Interface mutations in a nanobody designed against 2,4-dihydroxyhept-2-ene-1,7-dioic acid aldolase

The target is 2,4-dihydroxyhept-2-ene-1,7-dioic acid aldolase from Chitinibacteraceae.

Target sequence: MPAAHATVMTPDGARFLFKLCKHFAKKIPVEFDERHGRAAFAFGHCTLTATDESLRFDCVSDSDEALARLQSVVVDHLALMTRANPLPVAWIAGA

Starting nanobody (VHH) sequence, numbered sequentially along the chain: EVQLVESGGGLVQPGGSLRLSCAASGFRFERSILSWVRQAPGKGLEWIGRIKLTGETYYNPSLESLVTISRDNSKNTLYLQMNSLRAEDTATYYCARDRLEPSGSGFVYVPDVWGQGTTVTVSS

Modelled complex:
Amino acid sequence: MPAAHATVMTPDGARFLFKLCKHFAKKIPVEFDERHGRAAFAFGHCTLTATDESLRFDCVSDSDEALARLQSVVVDHLALMTRANPLPVAWIAGA
Amino acid sequence: EVQLVESGGGLVQPGGSLRLSCAASGFRFERSILSWVRQAPGKGLEWIGRIKLTGETYYNPSLESLVTISRDNSKNTLYLQMNSLRAEDTATYYCARDRLEPSGSGFVYVPDVWGQGTTVTVSS
């Protein structure tokens, strides 16, 4: 049950959640609305939660290696949509 | 102000077809999950189906062959197409916006906005 979470402070959390989940849904199971999402990767799952001021990621995987892979997927995809104004992601271990 | 307004109800003969509309305002329709629900006179609510942000639809198995749900995000409108109507399809038809709520490791669907309903009467 390796897990990590991160919260990114942004007024655009709902927009980023929507874009990330819509992109992932092209290839994997994703359930989402404007404020909640869950993306089920083969190597773990990521829950997304948007408020008016933040976007939170909660990642859970079967191994430390799978968790690191999932974290990289999240960071890389967020970075692609925030190139002009990067949003740093600081992971905290645990749920 | 968040609103859903159904229209298109009325009197229709058995075997007929009808398309209901649900006009949405006050929220981001394209980012919302939407459902149709009906209530026959004197009975409880019966869920008809749901359409997700992706356009994917899920139907009550007992109604799946009779109904089609669609959405037009450019018009902020949800549709319910009904075919081969019978007297038992007489009901008030509601649209609703569903929200995801955490439950265990996943989500449940919770309607948080309802329309006023439109009445369909199937009668000779």
């Amino acid at each position: 049950m390796p897990a990590a979470h991160a919260t990114v402070m942004t007024p655009d959390g709902a927009r980023f959640l929507f874009k990330l989940c819509k992109h992932f849904a092209k290839k994997i199971p994703v359930e989402f609305d404007e404020r909640h999402g869950r993306a089920a990767f083969a190597f773990g799952h990521c829950t997304l939660t948007a408020t008016d001021e933040s976007l939170r990621f909660d990642c859970v995987s079967d191994s430390d290696e799978a968790l690191a892979r999932l974290q990289s997927v999240v960071v890389d995809h967020l970075a692609l949509m925030t190139r002009a104004n990067p949003l740093p992601v600081a992971w905290i271990a645990g749920a | 102000e968040v609103q859903l307004v159904e229209s298109g109800g009325g009197l229709v003969q058995p075997g007929g077809s009808l398309r209901l509309s649900c006009a949405a305002s006050g929220f981001r329709f394209e980012r919302s999950i939407l459902s149709w629900v009906r209530q026959a006179p004197g009975k409880g609510l019966e869920w008809i189906g749901r359409i997700k942000l992706t356009g994917e639809t899920y139907y009550n198995p007992s109604l799946e062959s009779l109904v089609t749900i669609s959405r037009d995000n450019s018009k902020n409108t949800l549709y319910l197409q009904m075919n081969s109507l019978r007297a038992e399809d007489t009901a008030t038809y509601y649209c609703a916006r569903d929200r995801l709520e955490p439950s265990g490791s996943g989500f449940v669907y919770v309607p948080d906005v309802w329309g006023q309903g439109t009445t369909v009467t199937v009668s000779s």

All structures and binding outcomes described here are computed, and none comes from an experiment.

Step 1 makes I33V in CDR1 of the starting design, which is the initial reference. Binder I33 only grazes target E31, F32 and D33. The mutation is predicted to diminish binding sharply and is not kept. The variant cannot be placed on the target with confidence. Such light contacts do not explain so large an effect, though isoleucine may help support the neighboring binding loops.

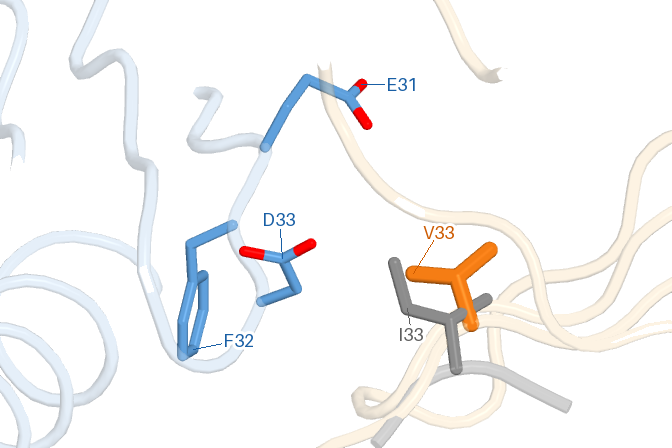
Binder mutation I33V near target E31, F32 and D33, with the old side chain in gray, the new one in orange and target residues in blue. In every panel, a dashed line is a polar contact in that particular model; a bond that most other predictions lack is treated as absent in the text.

Step 2 makes E30D in CDR1, shortening an acidic side chain that lightly touches target F18. Predicted affinity is essentially unchanged, and the reference stays the same. Aspartate makes the same marginal contact, which suggests that side-chain length matters little here.

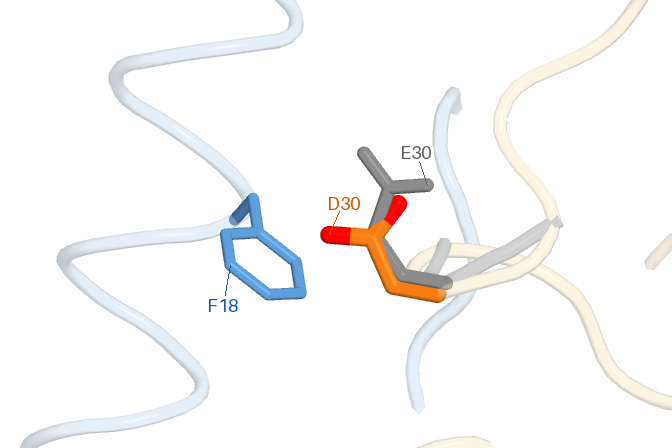
Binder mutation E30D beside target F18.

Step 3 makes R31Y in CDR1, where the arginine lies against target F18 and E34 and forms a salt bridge with the latter. Predicted affinity increases, and this variant becomes the reference. Binder Y31 still contacts both residues, reaches target A14 and forms a backbone-to-backbone hydrogen bond with target E34, while binder R99 takes up a salt bridge to that glutamate. The aromatic ring probably suits the nonpolar helical patch at target A14 and F18, and the acid still has a charged partner.

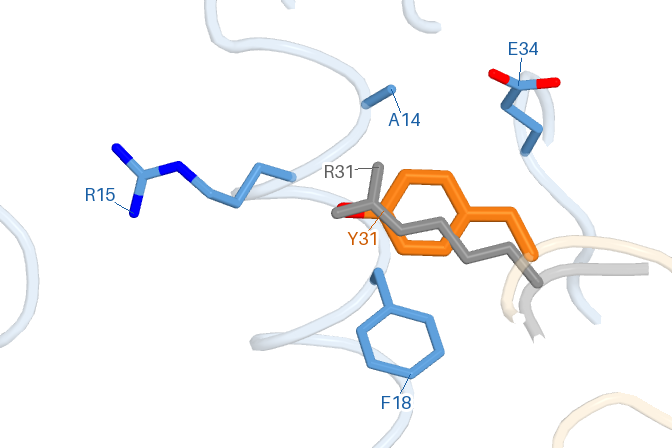
Binder mutation R31Y with target A14, R15, F18 and E34.

Step 4 makes R99Y in CDR3. Binder R99 pairs with target E34 but also lies near the like-charged target R35. The mutation is expected to reduce affinity, so arginine is retained. Tyrosine only brushes target D33, and binder L100 loses its backbone hydrogen bond to target H36. Losing this bond and the salt bridge appears to outweigh any relief from charge repulsion.

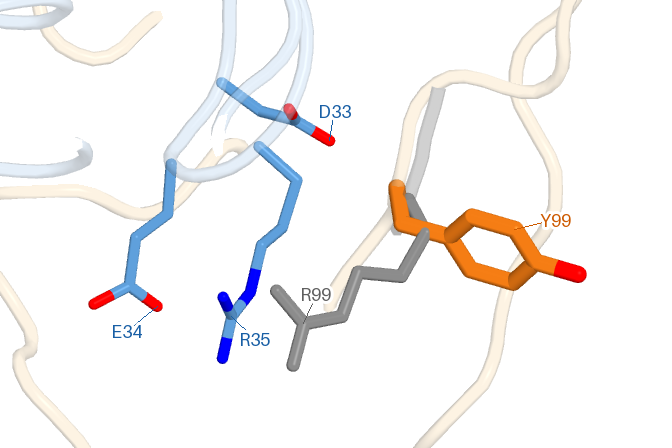
Binder mutation R99Y with target D33, E34 and R35.

Step 5 combines Y31M+I33K in CDR1. In the reference, binder Y31 contacts target A14, F18 and E34, and binder I33 rests on target D33. Predicted affinity is much lower, and neither mutation is carried forward. Methionine loses the contact with target A14 and the backbone hydrogen bond, while lysine forms a salt bridge with target E31. Binder L53 also leaves target F18, and binder R99 no longer pairs with target E34. The new salt bridge seems unable to offset the disturbed packing, although the cost cannot be assigned to either mutation alone.

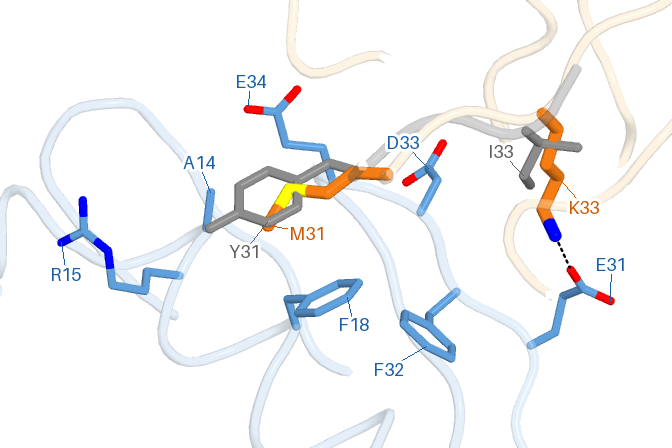
Binder mutations Y31M+I33K with target A14, R15, F18 and E31 through E34.

Step 6 introduces Y31E+Y109K. Binder Y31 sits against target A14, F18 and E34, and Y109 in CDR3 hydrogen-bonds to target E31. The pair is predicted to be very harmful to binding and is set aside. The new glutamate packs only against target F18 and brings a negative charge close to target E34. Binder K109 forms a salt bridge with target E31, but binder K52 loses its own. A plausible reading is that one site gains repulsion while the other merely trades one salt bridge for another.

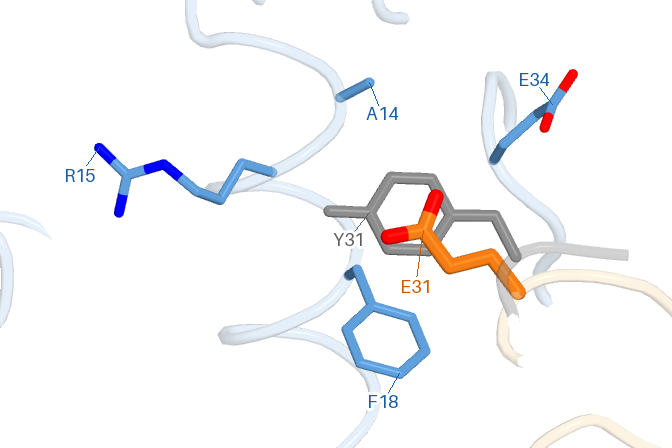
Binder mutation Y31E with target A14, R15, F18 and E34.

Step 7 makes R99L+F107M in CDR3. Binder R99 forms the salt bridge with target E34, and binder F107 lies across the strand residues E31, H36, G37 and R38 of the target. Predicted affinity decreases, leaving the reference in place. Leucine makes only glancing contact with target D33 and R35, and methionine packs against target R38 alone. Both the missing charge pair and the reduced coverage of the strands may contribute.

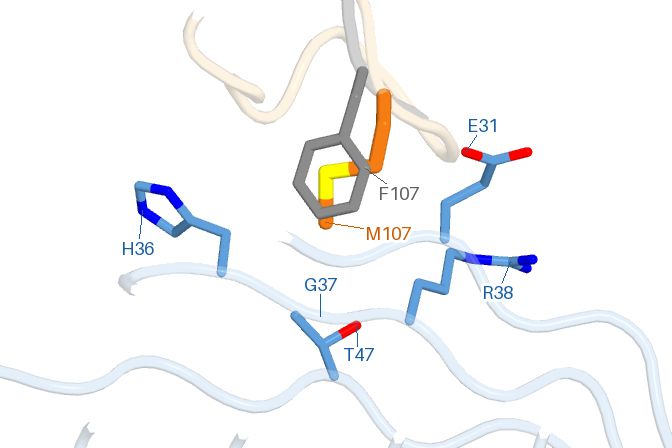
Binder mutation F107M with target E31, H36, G37, R38 and T47.

Step 8 makes T54L in CDR2, where the threonine contacts target F32. This mutation is predicted to boost binding and joins R31Y in the reference. Leucine keeps that contact and extends to target K22 on the helix. Its longer, nonpolar side chain probably fills space between the phenylalanine ring and the aliphatic part of the lysine.

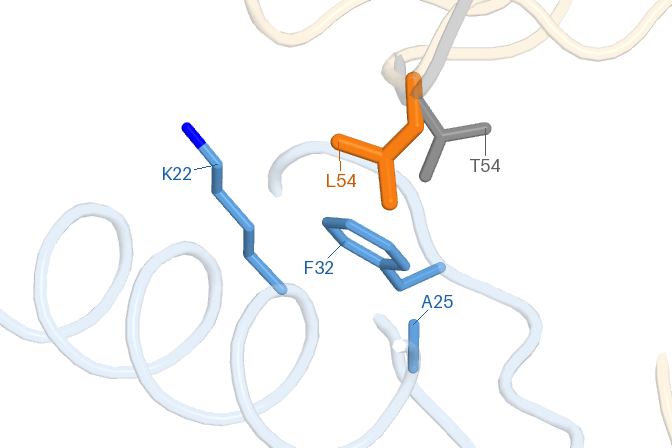
Binder mutation T54L with target K22, A25 and F32.

Step 9 makes L54Y, replacing the leucine that spans target K22 and F32. Predicted affinity decreases steeply, and leucine stays. Tyrosine still touches target K22 but loses F32, which both threonine and leucine reach. The site therefore seems to favor a medium-sized aliphatic group, with the rigid ring perhaps too bulky to settle against both residues.

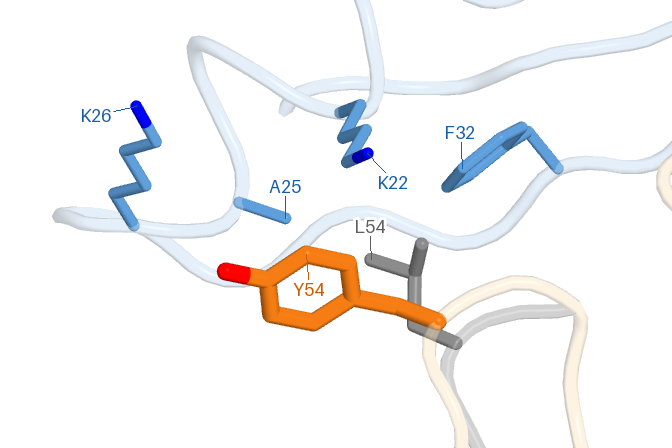
Binder mutation L54Y with target K22, A25, K26 and F32.

Step 10 makes E30Q, removing the charge from the CDR1 residue at the edge of target F18. The mutation is predicted to be harmless but of no clear benefit, and it is not adopted. Glutamine is just as peripheral, although binder L54 gains a contact with target F18. Together with E30D, this suggests that neither the charge nor the exact length of binder residue 30 is important.

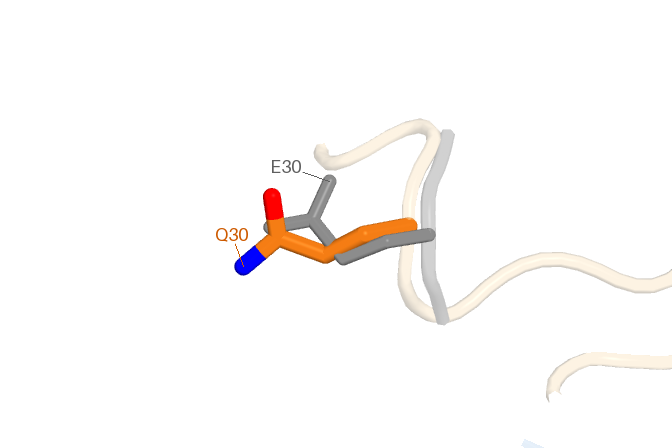
Binder mutation E30Q, with no target residue near enough to be drawn.

Step 11 combines L100F+F107K in CDR3. Binder L100 packs against target E31, F32 and D33 and makes backbone hydrogen bonds to D33 and H36, while binder F107 covers target E31 and H36 through R38. The combination is expected to reduce affinity greatly and is dropped. Binder F100 keeps the leucine's interactions and spreads onto target H36, G37 and R38. Binder K107 contacts only target E31, forming a salt bridge, and binder S105 loses its backbone hydrogen bond to target R38. The new ring apparently cannot stand in for the one removed, perhaps because the loop sits differently on the strands.

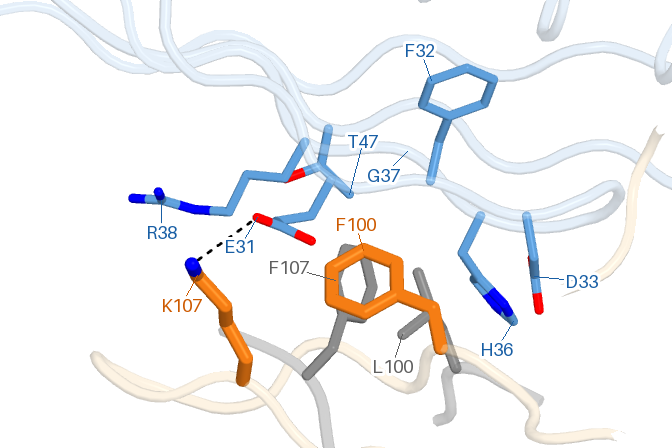
Binder mutations L100F+F107K with target E31, F32, D33, H36, G37, R38 and T47.

Step 12 introduces K52R+F107H. K52 in CDR2 packs against target E31 and forms a salt bridge with it, and binder F107 covers that glutamate and target H36 through R38. Predicted affinity is far lower, so the reference is unchanged. Arginine preserves the salt bridge and adds a hydrogen bond to the backbone of target V30, but histidine finds no stable contact. The salt bridge from binder R99 to target E34 and the backbone hydrogen bond from binder L100 to target H36 also disappear. Loss of the phenylalanine packing is the likelier cause, though the two mutations are not tested separately.

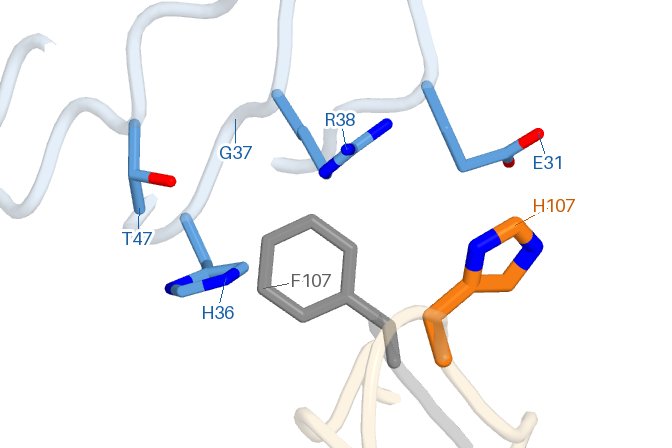
Binder mutation F107H with target E31, H36, G37, R38 and T47.

Step 13 makes L53I+E101P. L53 in CDR2 contacts target F18, F32 and D33, whereas E101 in CDR3 has no persistent target contact. Together the mutations are predicted to diminish binding severely, and both are discarded. Isoleucine keeps the same partners, and proline gains a backbone hydrogen bond to target R38. Binder L100 shifts its packing from target D33 to H36 but loses its backbone hydrogen bond to that histidine. Binder P102 comes away from target H36, and binder Y109 now packs against target E31. These shifts suggest that proline reshapes CDR3, although a cost from the β-branched isoleucine cannot be excluded.

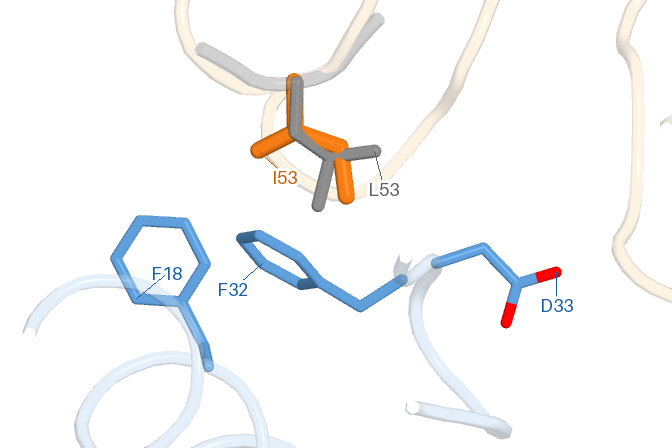
Binder mutation L53I with target F18, F32 and D33.

Step 14 makes L100V, shortening the CDR3 side chain that lies on target E31, F32 and D33. The mutation is predicted to be strongly harmful to binding, and leucine is retained. Valine keeps the backbone hydrogen bonds and touches target H36, but no longer reaches target E31. Binder F107 loses target H36 and G37, and binder R99 loses its salt bridge. Leucine thus appears to hold neighboring CDR3 residues in position as well as making its own contacts.

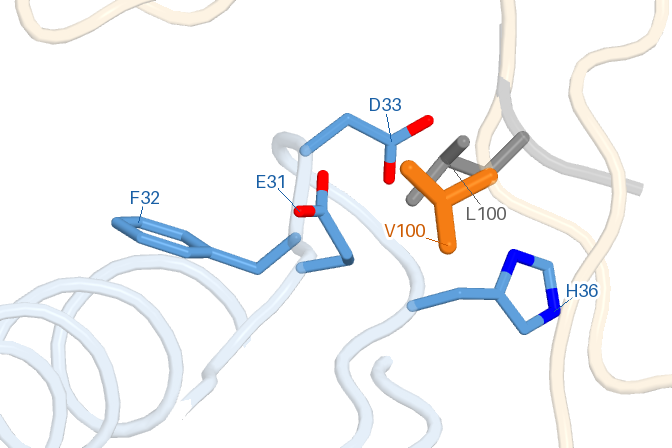
Binder mutation L100V with target E31, F32, D33 and H36.

Step 15 combines Y31M+P102Y. In the current reference, binder Y31 contacts target F18 and E34, with a backbone hydrogen bond to the latter, and P102 in CDR3 rests on target H36. Predicted affinity is lower, and the pair is not kept. Methionine preserves these interactions of the tyrosine, but binder Y102 has no lasting contact and binder R99 no longer pairs with target E34. The lost proline packing and salt bridge may both matter, and the share of each mutation is unresolved.

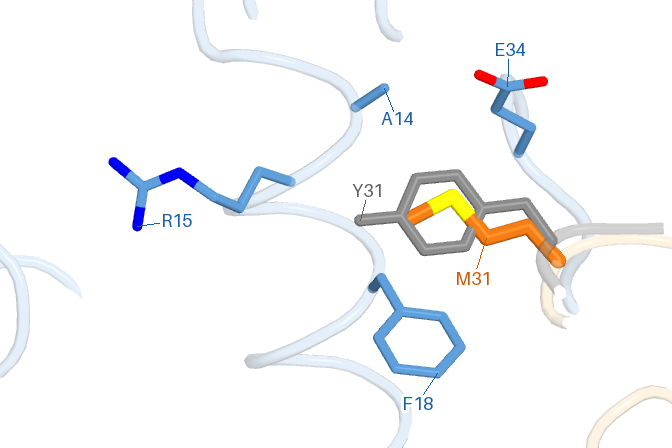
Binder mutation Y31M with target A14, R15, F18 and E34.

Step 16 introduces R28N+L53V. R28 in CDR1 only skims target E34, and binder L53 contacts target F18, F32 and D33. The pair is expected to enhance affinity, and both mutations enter the reference. Asparagine packs against target E34 and hydrogen-bonds to it, while valine keeps target F18 and F32 and gives up D33. Binder E30 now rests on target F18, and binder Y31 reaches target R15. The smaller side chains may let CDR1 settle closer to the helix, but neither mutation can be credited alone.

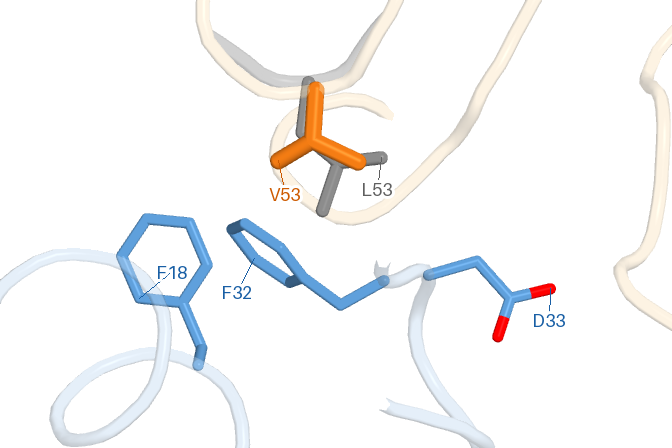
Binder mutation L53V with target F18, F32 and D33.

The highest-ranked variant of the series carries R28N+R31Y+L53V+T54L. Its predicted affinity is much higher than that of the starting design, and its interface is modelled with confidence.

Final nanobody sequence: EVQLVESGGGLVQPGGSLRLSCAASGFNFEYSILSWVRQAPGKGLEWIGRIKVLGETYYNPSLESLVTISRDNSKNTLYLQMNSLRAEDTATYYCARDRLEPSGSGFVYVPDVWGQGTTVTVSS

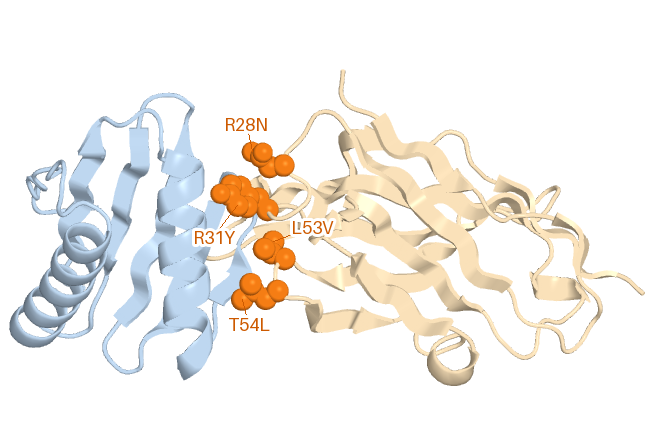
The whole final complex, with the target in pale blue, the binder in pale orange and the side chains that differ from the start as orange spheres.

Taken together, the predictions favor a binder that covers the target's helix and adjacent strands with well-fitted nonpolar groups. On the helical side, they favor tyrosine at binder position 31 against target A14, R15 and F18, and leucine at position 54 between target K22 and F32. Valine at binder position 53, against target F18 and F32, is favored in combination with asparagine at position 28, which hydrogen-bonds to target E34. Along target residues 31 to 38, the preferred designs keep binder I33, L100, P102 and F107 for packing, with backbone hydrogen bonds from L100 and S105. They also keep binder K52 and Y109 as polar partners for target E31. Arginine is preferred to tyrosine at binder position 99, although its salt bridge is not among the final design's modelled contacts, and position 30 tolerates aspartate or glutamine.

The predictions disfavor shortening binder I33 or L100 to valine and enlarging L54 to tyrosine. On the evidence of paired mutations only, they also disfavor replacing binder F107, placing methionine or an acid at position 31, and introducing proline at position 101. Every variant that adds a lysine beside target E31 has much lower predicted affinity despite forming a salt bridge, so the models favor preserving the existing packing over trading it for new charge pairs.